# Interface variants of a nanobody against a tRNA synthetase RNA-binding protein

## The starting design

The starting design is a 117-residue nanobody (VHH) modelled against a tRNA synthetase RNA-binding protein from Actinomycetes, which it meets mainly through CDR2 and CDR3. All structures and binding effects are computed predictions, and experiments might show something different.

Target sequence: MHDVEIREGTIRLGQLLKLASLVEDGVEAAELIRNGLVKVNGDIEERRGRQLAEGDVVEVNGEKVRLVAQT

Starting nanobody: QLQLVESGGGLVQAGGSMRLSCAASGSISGYLVGWHRQAPGKQRELVAAIWDNVMPYDDSVKGRFTISRDNTKNTVYLQMNSLKVEDTAVYYCARGPGINLDNFDYWGQGTQVTVSS

Folding the sequences together gives this model.
Amino acid sequence: MHDVEIREGTIRLGQLLKLASLVEDGVEAAELIRNGLVKVNGDIEERRGRQLAEGDVVEVNGEKVRLVAQT
Amino acid sequence: QLQLVESGGGLVQAGGSMRLSCAASGSISGYLVGWHRQAPGKQRELVAAIWDNVMPYDDSVKGRFTISRDNTKNTVYLQMNSLKVEDTAVYYCARGPGINLDNFDYWGQGTQVTVSS
């Protein structure tokens, strides 16, 4: 599991996938999400605009990313 | 043309700390900004980035380095703690037009960081 630091606020699922280098571009992000290949907190998420905050966990292709507060 | 100027580099003992600054000649608010480093004989690598409220780090620096932004000064910082000899490199500030960590279009000249044992 990889931790990514986030301050107050949110990031959209499609943006996080790109920023965390889990996809090459927004087309790949949209395809993975639409096809039910991305989970948020253990549940399939089909909206690339799903807002994510501290504590959320995203899973795709066996990789998990957790948003954590900066310490 | 946007200009990025790094400062704060120098010589430091292993275990020490150093803060790098990247001053931009224009607004960097809303842009992806990253610190990269290049050690002798190696490829340049991303160390840390900041986009809006999210800060990805390379695994080799997590817990030791902190990126931050002061939009009122158009400046991005890299606080480097618990420095290791392996952190010796030229550090570059860069800005990207989007959120893709493989796409940076403005680069600074770099600042040398040397960590001695």
């Amino acid at each position: 599991m990889h931790d990514v630091e986030i301050r107050e606020g949110t990031i959209r699922l499609g943006q996080l996938l790109k920023l965390a280098s889990l996809v090459e571009d927004g087309v790949e992000a949209a395809e993975l999400i639409r096809n039910g290949l991305v989970k948020v907190n253990g549940d399939i998420e089909e909206r690339r605009g799903r807002q994510l905050a501290e504590g959320d966990v995203v899973e795709v292709n066996g990789e998990k990313v957790r948003l954590v507060a900066q310490t | 043309q946007l200009q990025l100027v790094e400062s704060g580099g120098g010589l430091v003992q292993a275990g020490g700390s150093m803060r790098l600054s990247c001053a931009a000649s224009g607004s960097i608010s809303g842009y992806l900004v990253g610190w990269h480093r290049q050690a002798p004989g190696k490829q340049r690598e991303l160390v840390a980035a900041i986009w809006d409220n999210v800060m990805p780090y390379d695994d080799s620096v997590k817990g030791r380095f902190t990126i931050s932004r002061d939009n009122t000064k158009n400046t991005v910082y890299l606080q480097m703690n618990s420095l290791k000899v392996e952190d010796t490199a030229v550090y570059y500030c860069a800005r990207g037009p989007g959120i893709n960590l493989d796409n940076f279009d403005y680069w600074g000249q770099g600042t040398q960081v040397t960590v001695s044992s």

Residues are numbered sequentially along each chain, not by an antibody scheme.

CDR2 runs alongside a target strand, with binder N53 and M55 forming backbone-to-backbone hydrogen bonds to target R7 and E5, respectively. Binder Y57 also rests on target E5, and framework residue K62 bonds to the backbone of target D3. On a nearby helix, target L19 is surrounded by binder W51, V54, P56, I99 and L101. Just past that helix, binder N100 bonds to the backbone of target E24.

This design is the first baseline. Each variant is compared with the current baseline and replaces it only if predicted to be better.

## CDR2 and CDR3 around target L19 and R7

I99→W in CDR3 is predicted to be strongly deleterious. The isoleucine lies against Q15, K18 and L19 of the target helix, whereas the tryptophan variant cannot be placed reliably. The indole may be too bulky for this surface, although there are no dependable contacts to confirm it.

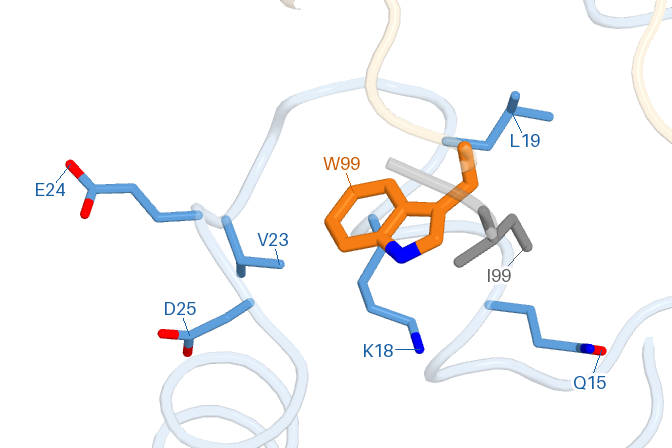
Binder I99→W near target Q15, K18 and L19, with the old side chain in gray, the new one in orange and target residues in blue. Throughout, dashed lines are the polar contacts of just the one model drawn; a bond that most other predictions lack is treated as absent in the text.

P56→I in CDR2 is predicted to be beneficial. Proline contacts only target L19, while isoleucine also reaches V4 on the target strand. Elsewhere, the backbone of binder I67 gains a hydrogen bond to target Q70. A side chain larger than proline appears to suit this position, and I56 enters the baseline.

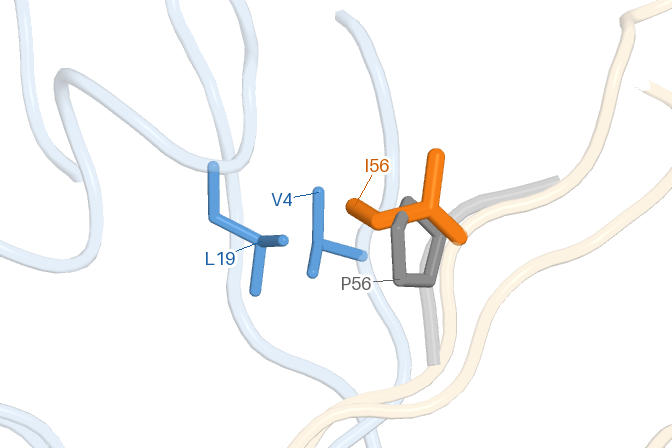
Binder P56→I with target V4 and L19.

The variant combining D52→E in CDR2 with L101→I in CDR3 is predicted to bind more tightly. Either acid at position 52 only grazes target R7. Binder I101 keeps the packing against target L19 and adds a backbone-to-backbone hydrogen bond with it, while its neighbours N100 and D102 gain hydrogen bonds to target S21. Binder N53 gives up a bond to the target R7 backbone, and the I67 bond is lost.

A better-seated CDR3 could explain the gain, but the effects of the two mutations cannot be separated. Both are carried forward.

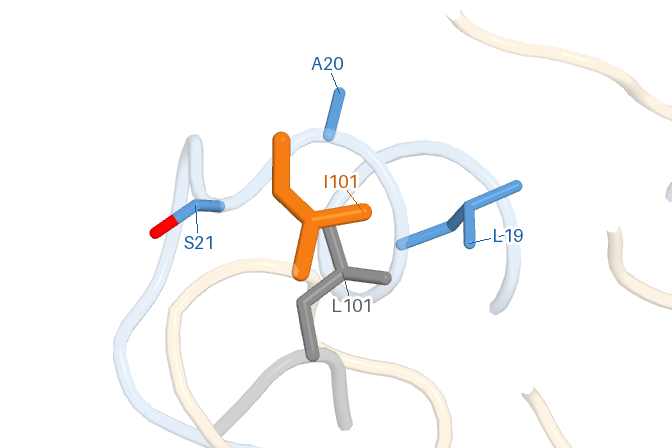
Binder L101→I beside target L19, A20 and S21.

E52→Y is computed to be highly unfavorable. Tyrosine, like glutamate, makes only marginal contact with target R7. Binder N53 trades a hydrogen bond to the backbone of target T10 for one to that of R7, and binder L32 gains contact with target L19. These modest shifts do not explain so large a penalty. E52 stays.

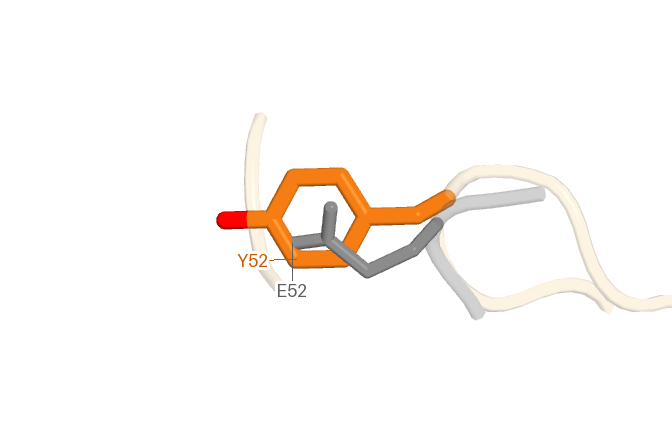
Binder E52→Y, with no target residue close enough to be drawn.

With I56→V, the nanobody is predicted to bind more weakly. Valine, one carbon smaller, still touches target V4 but no longer reaches L19, and binder W51 loses its contact with that leucine too. Valine is probably too small here, and the baseline keeps isoleucine.

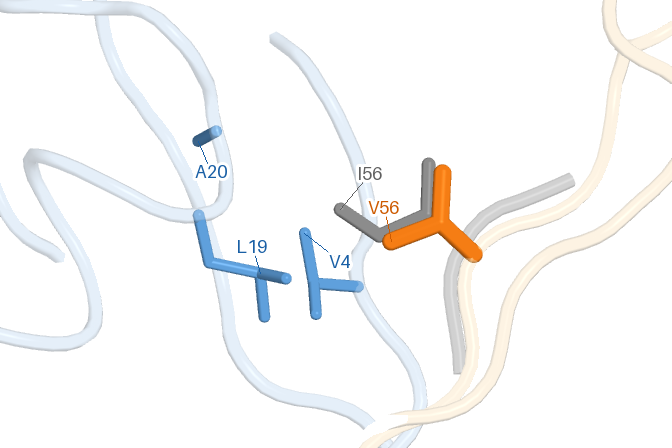
Binder I56→V with target V4, L19 and A20.

## CDR3 at the end of the target helix

N100→D is predicted to be harmful. Asparagine sits against target S21 and hydrogen-bonds to it, whereas aspartate only brushes target K18 and E24. Binder I101 gains contact with target S21 but loses its backbone bond to L19. Aspartate has nearly the same shape as asparagine, so the likely causes are its negative charge and its lack of a side-chain hydrogen-bond donor. N100 is retained.

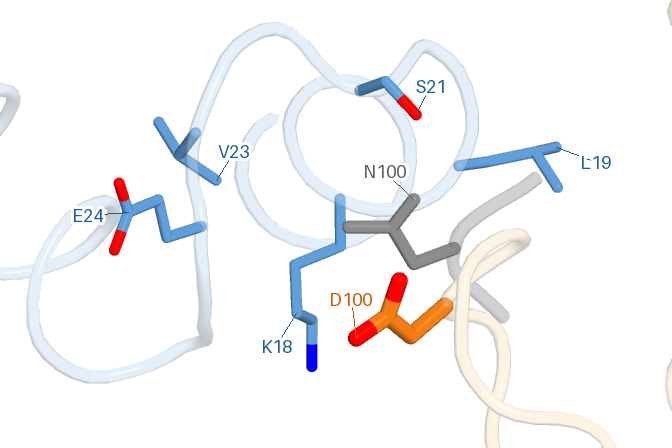
Binder N100→D among target K18, S21, V23 and E24.

D102→S is predicted to be helpful. Both residues hydrogen-bond to target S21, and binder I56 now also contacts target A20. Serine may be preferred because it keeps the bond without bringing a charged group, which is costly to strip of water, to the interface. S102 joins the baseline.

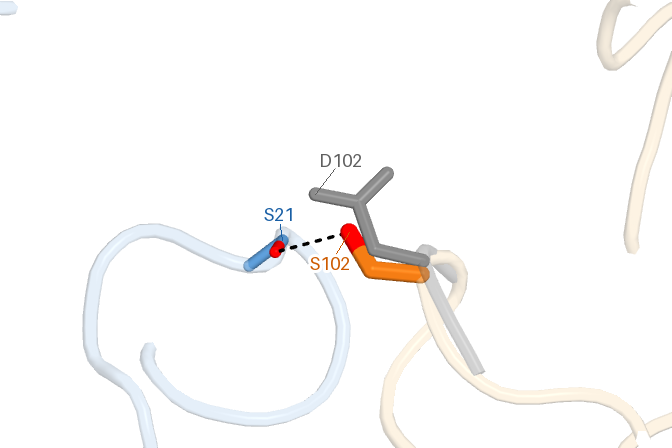
Binder D102→S next to target S21.

I101→W is predicted to bind far more weakly. Isoleucine nestles against target L19 and A20, with a backbone bond to L19. Tryptophan abandons these contacts to lie against target S21 and bond to it. Binder N100 loses its own bond to that serine, binder I56 leaves target A20, and the binder E52 backbone loses a bond to target R7. The large ring seems to unseat CDR3 from the helix end, and I101 stays.

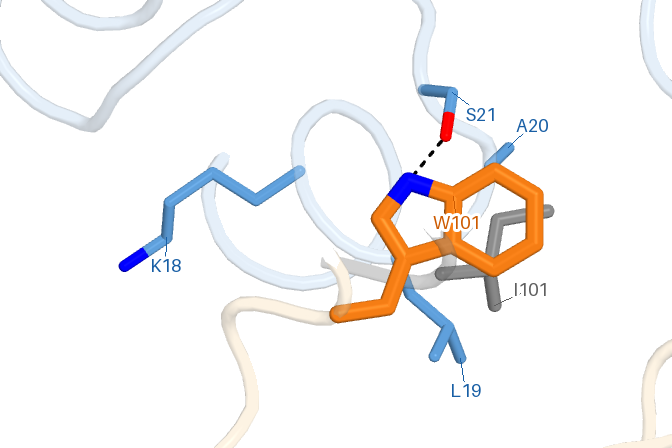
Binder I101→W with target K18, L19, A20 and S21.

## CDR2 along the target strand

I56→V, now on the baseline containing S102, is again computed to be unfavorable. Isoleucine spans target V4, L19 and A20, while valine reaches only V4. This supports the inference that valine is too short for the position.

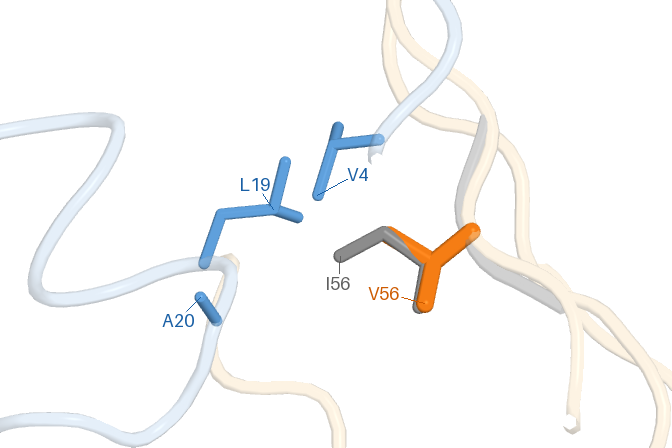
Binder I56→V near target V4, L19 and A20.

I56→Y is predicted to be neutral. Tyrosine gives up the packing against target V4, L19 and A20 and only skims D3, and binder K62 loses its bond to the target D3 backbone. The contacts do not explain why this is tolerated when valine is not. Side-chain size may matter more than isoleucine's particular contacts. With no gain, I56 remains.

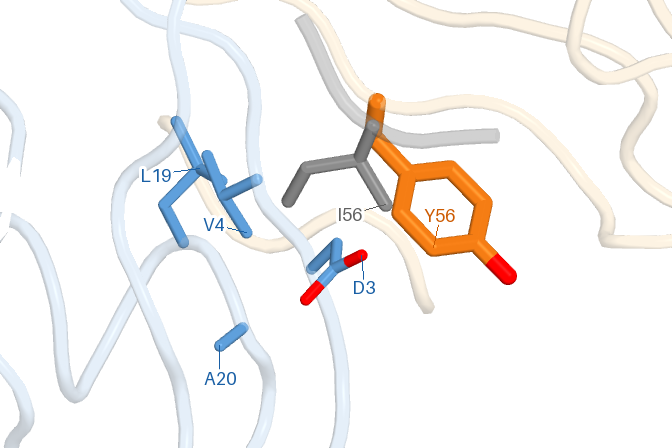
Binder I56→Y with target D3, V4, L19 and A20.

I50→R is predicted to be harmless, though no improvement. Isoleucine scarcely meets target R7. The new arginine puts a positive charge near that like-charged residue, and the binder E52 backbone loses its bond to it. Position 50 is perhaps peripheral enough for a flexible, solvated side chain to cost little. The baseline is unchanged.

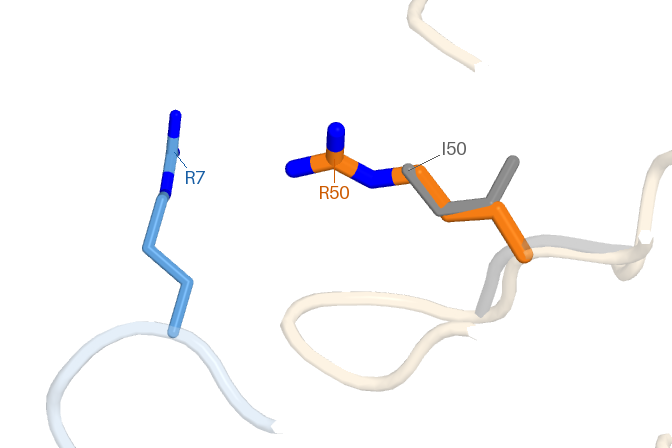
Binder I50→R near target R7.

Together, N53→E and V54→A are predicted to be deleterious. Binder E53 keeps the backbone pairing with target R7 and adds a salt bridge to it. However, it loses asparagine's contact with target I6 and its bonds to the backbone of target E8 and T10, and it lies near the negative charge of E8. Binder A54 only grazes target I6, I11 and L19, the hydrophobic patch that valine covers.

Elsewhere, binder W51 loses target L19, binder E52 loses its bond to target R7, and binder K62 exchanges its hydrogen bond to target D3 for a salt bridge. The new charge pairs apparently fail to repay the lost packing and hydrogen bonds, though neither mutation can be blamed alone. Neither is kept.

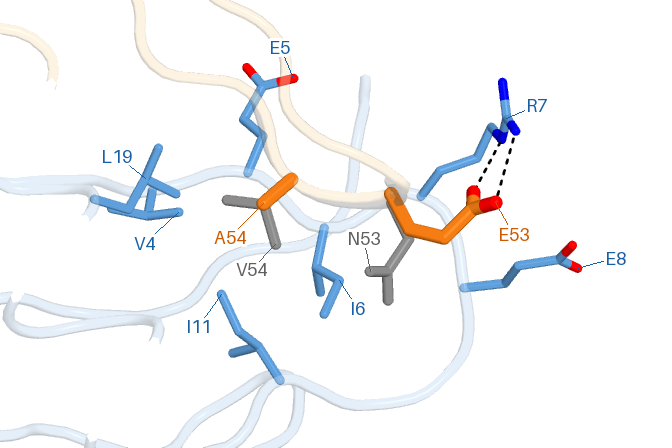
Binder N53→E and V54→A with target I6, R7, E8, I11 and L19.

The pair I50→F and Y57→N is computed to be unfavorable. Phenylalanine makes no lasting target contact, and asparagine hardly reaches target E5, where the tyrosine had rested. Binder M55 gains contact with target R7, but binder E52 and K62 lose their bonds to target R7 and D3, respectively. Loss of the tyrosine ring is a plausible cause that this variant does not isolate. Both mutations are dropped.

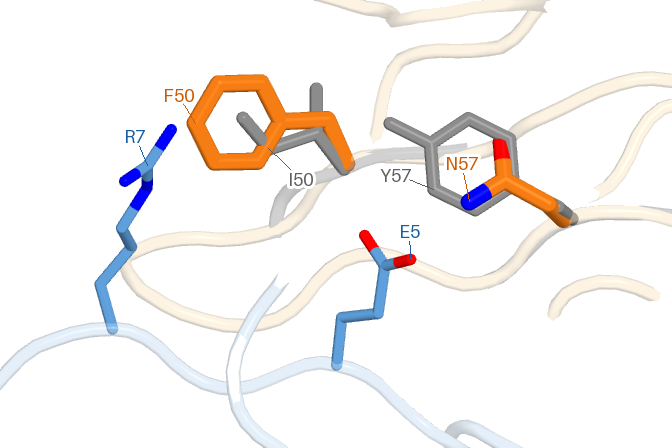
Binder I50→F and Y57→N with target E5 and R7.

## CDR3 on the target helix and adjoining loop

I99→L is predicted to be harmful. Leucine keeps the contacts with target Q15 and K18 but misses L19. Binder I56 and I101 both lose target A20, and binder N100 loses its bond to the backbone of target V23. Because the two side chains are isomers, shape probably matters here as well as size, with isoleucine's branch near the backbone fitting better. I99 is kept.

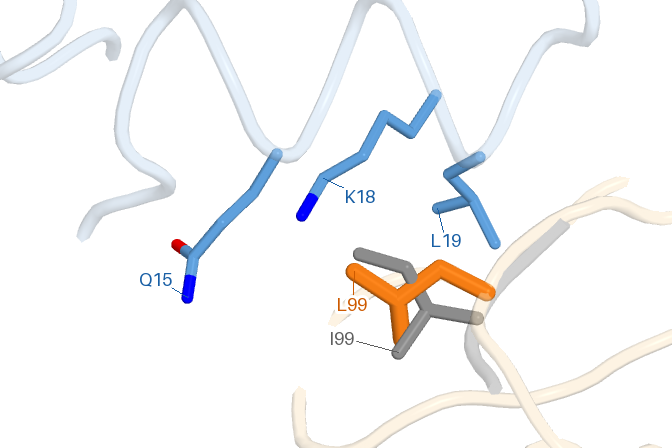
Binder I99→L against target Q15, K18 and L19.

N100→D, repeated with S102 present, is predicted to be strongly deleterious. In this baseline, asparagine rests on target S21 and bonds to both S21 and the V23 backbone. Aspartate makes only glancing contact with target K18, S21 and E24. The backbone bonds from binder E52 to target R7 and from binder I101 to target L19 disappear, as does the contact of binder I56 with target A20. The penalty may be larger this time because asparagine now supports a wider network, and the baseline stands.

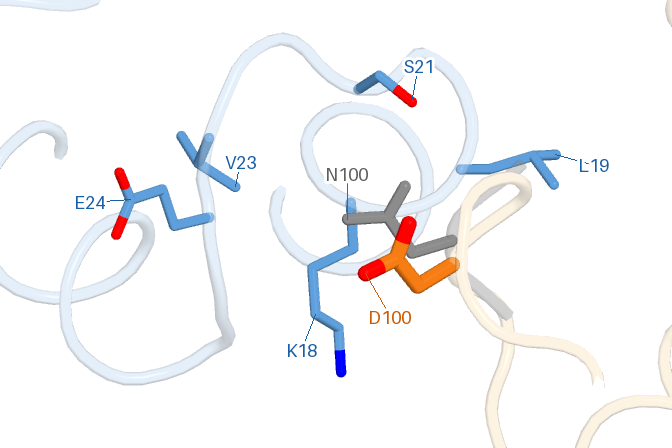
Binder N100→D near target K18, S21, V23 and E24.

The N100→H variant is predicted to bind much more weakly. Histidine keeps the bond to the target V23 backbone and lies against target K18, S21 and E24, but it forms no hydrogen bond to S21. Binder I99 loses target L19, binder I56 loses target A20, and binder E52 loses its bond to target R7. Both histidine and aspartate lack the bond to target S21, which suggests that this bond helps position CDR3. N100 stays.

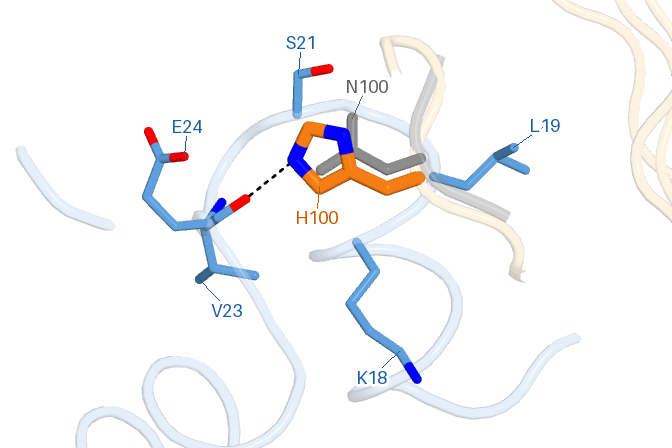
Binder N100→H among target K18, S21, V23 and E24.

## The complete interface

The best design carries D52→E, P56→I, L101→I and D102→S. It is predicted to bind far more tightly than the starting design, and its interface is modelled with confidence.

Final nanobody: QLQLVESGGGLVQAGGSMRLSCAASGSISGYLVGWHRQAPGKQRELVAAIWENVMIYDDSVKGRFTISRDNTKNTVYLQMNSLKVEDTAVYYCARGPGINISNFDYWGQGTQVTVSS

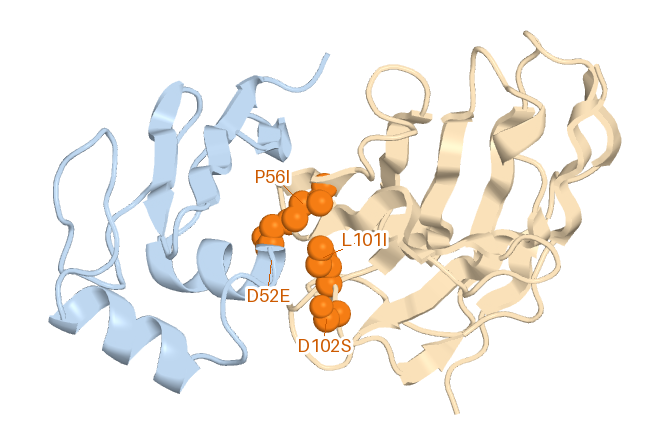
The final complex, with the target in pale blue, the binder in pale orange and side chains that differ from the start as orange spheres.

The predictions favor a binder that pairs its CDR2 backbone with target E5 and R7 and encloses target L19 in hydrophobic side chains, supplied here by W51, V54, I56, I99 and I101. At binder position 99, isoleucine is preferred even to leucine. At position 56 it outperforms the smaller proline and valine, although tyrosine does about as well. Binder N53, V54 and Y57 appear worth keeping, but the evidence comes only from paired mutations, as does the advantage of E52 and I101 over the starting residues.

Around target S21, the predictions favor small, neutral hydrogen-bonding side chains: asparagine at binder position 100 and serine at 102. They disfavor aspartate at either position, histidine at 100, tryptophan at 99 or 101, and tyrosine at 52.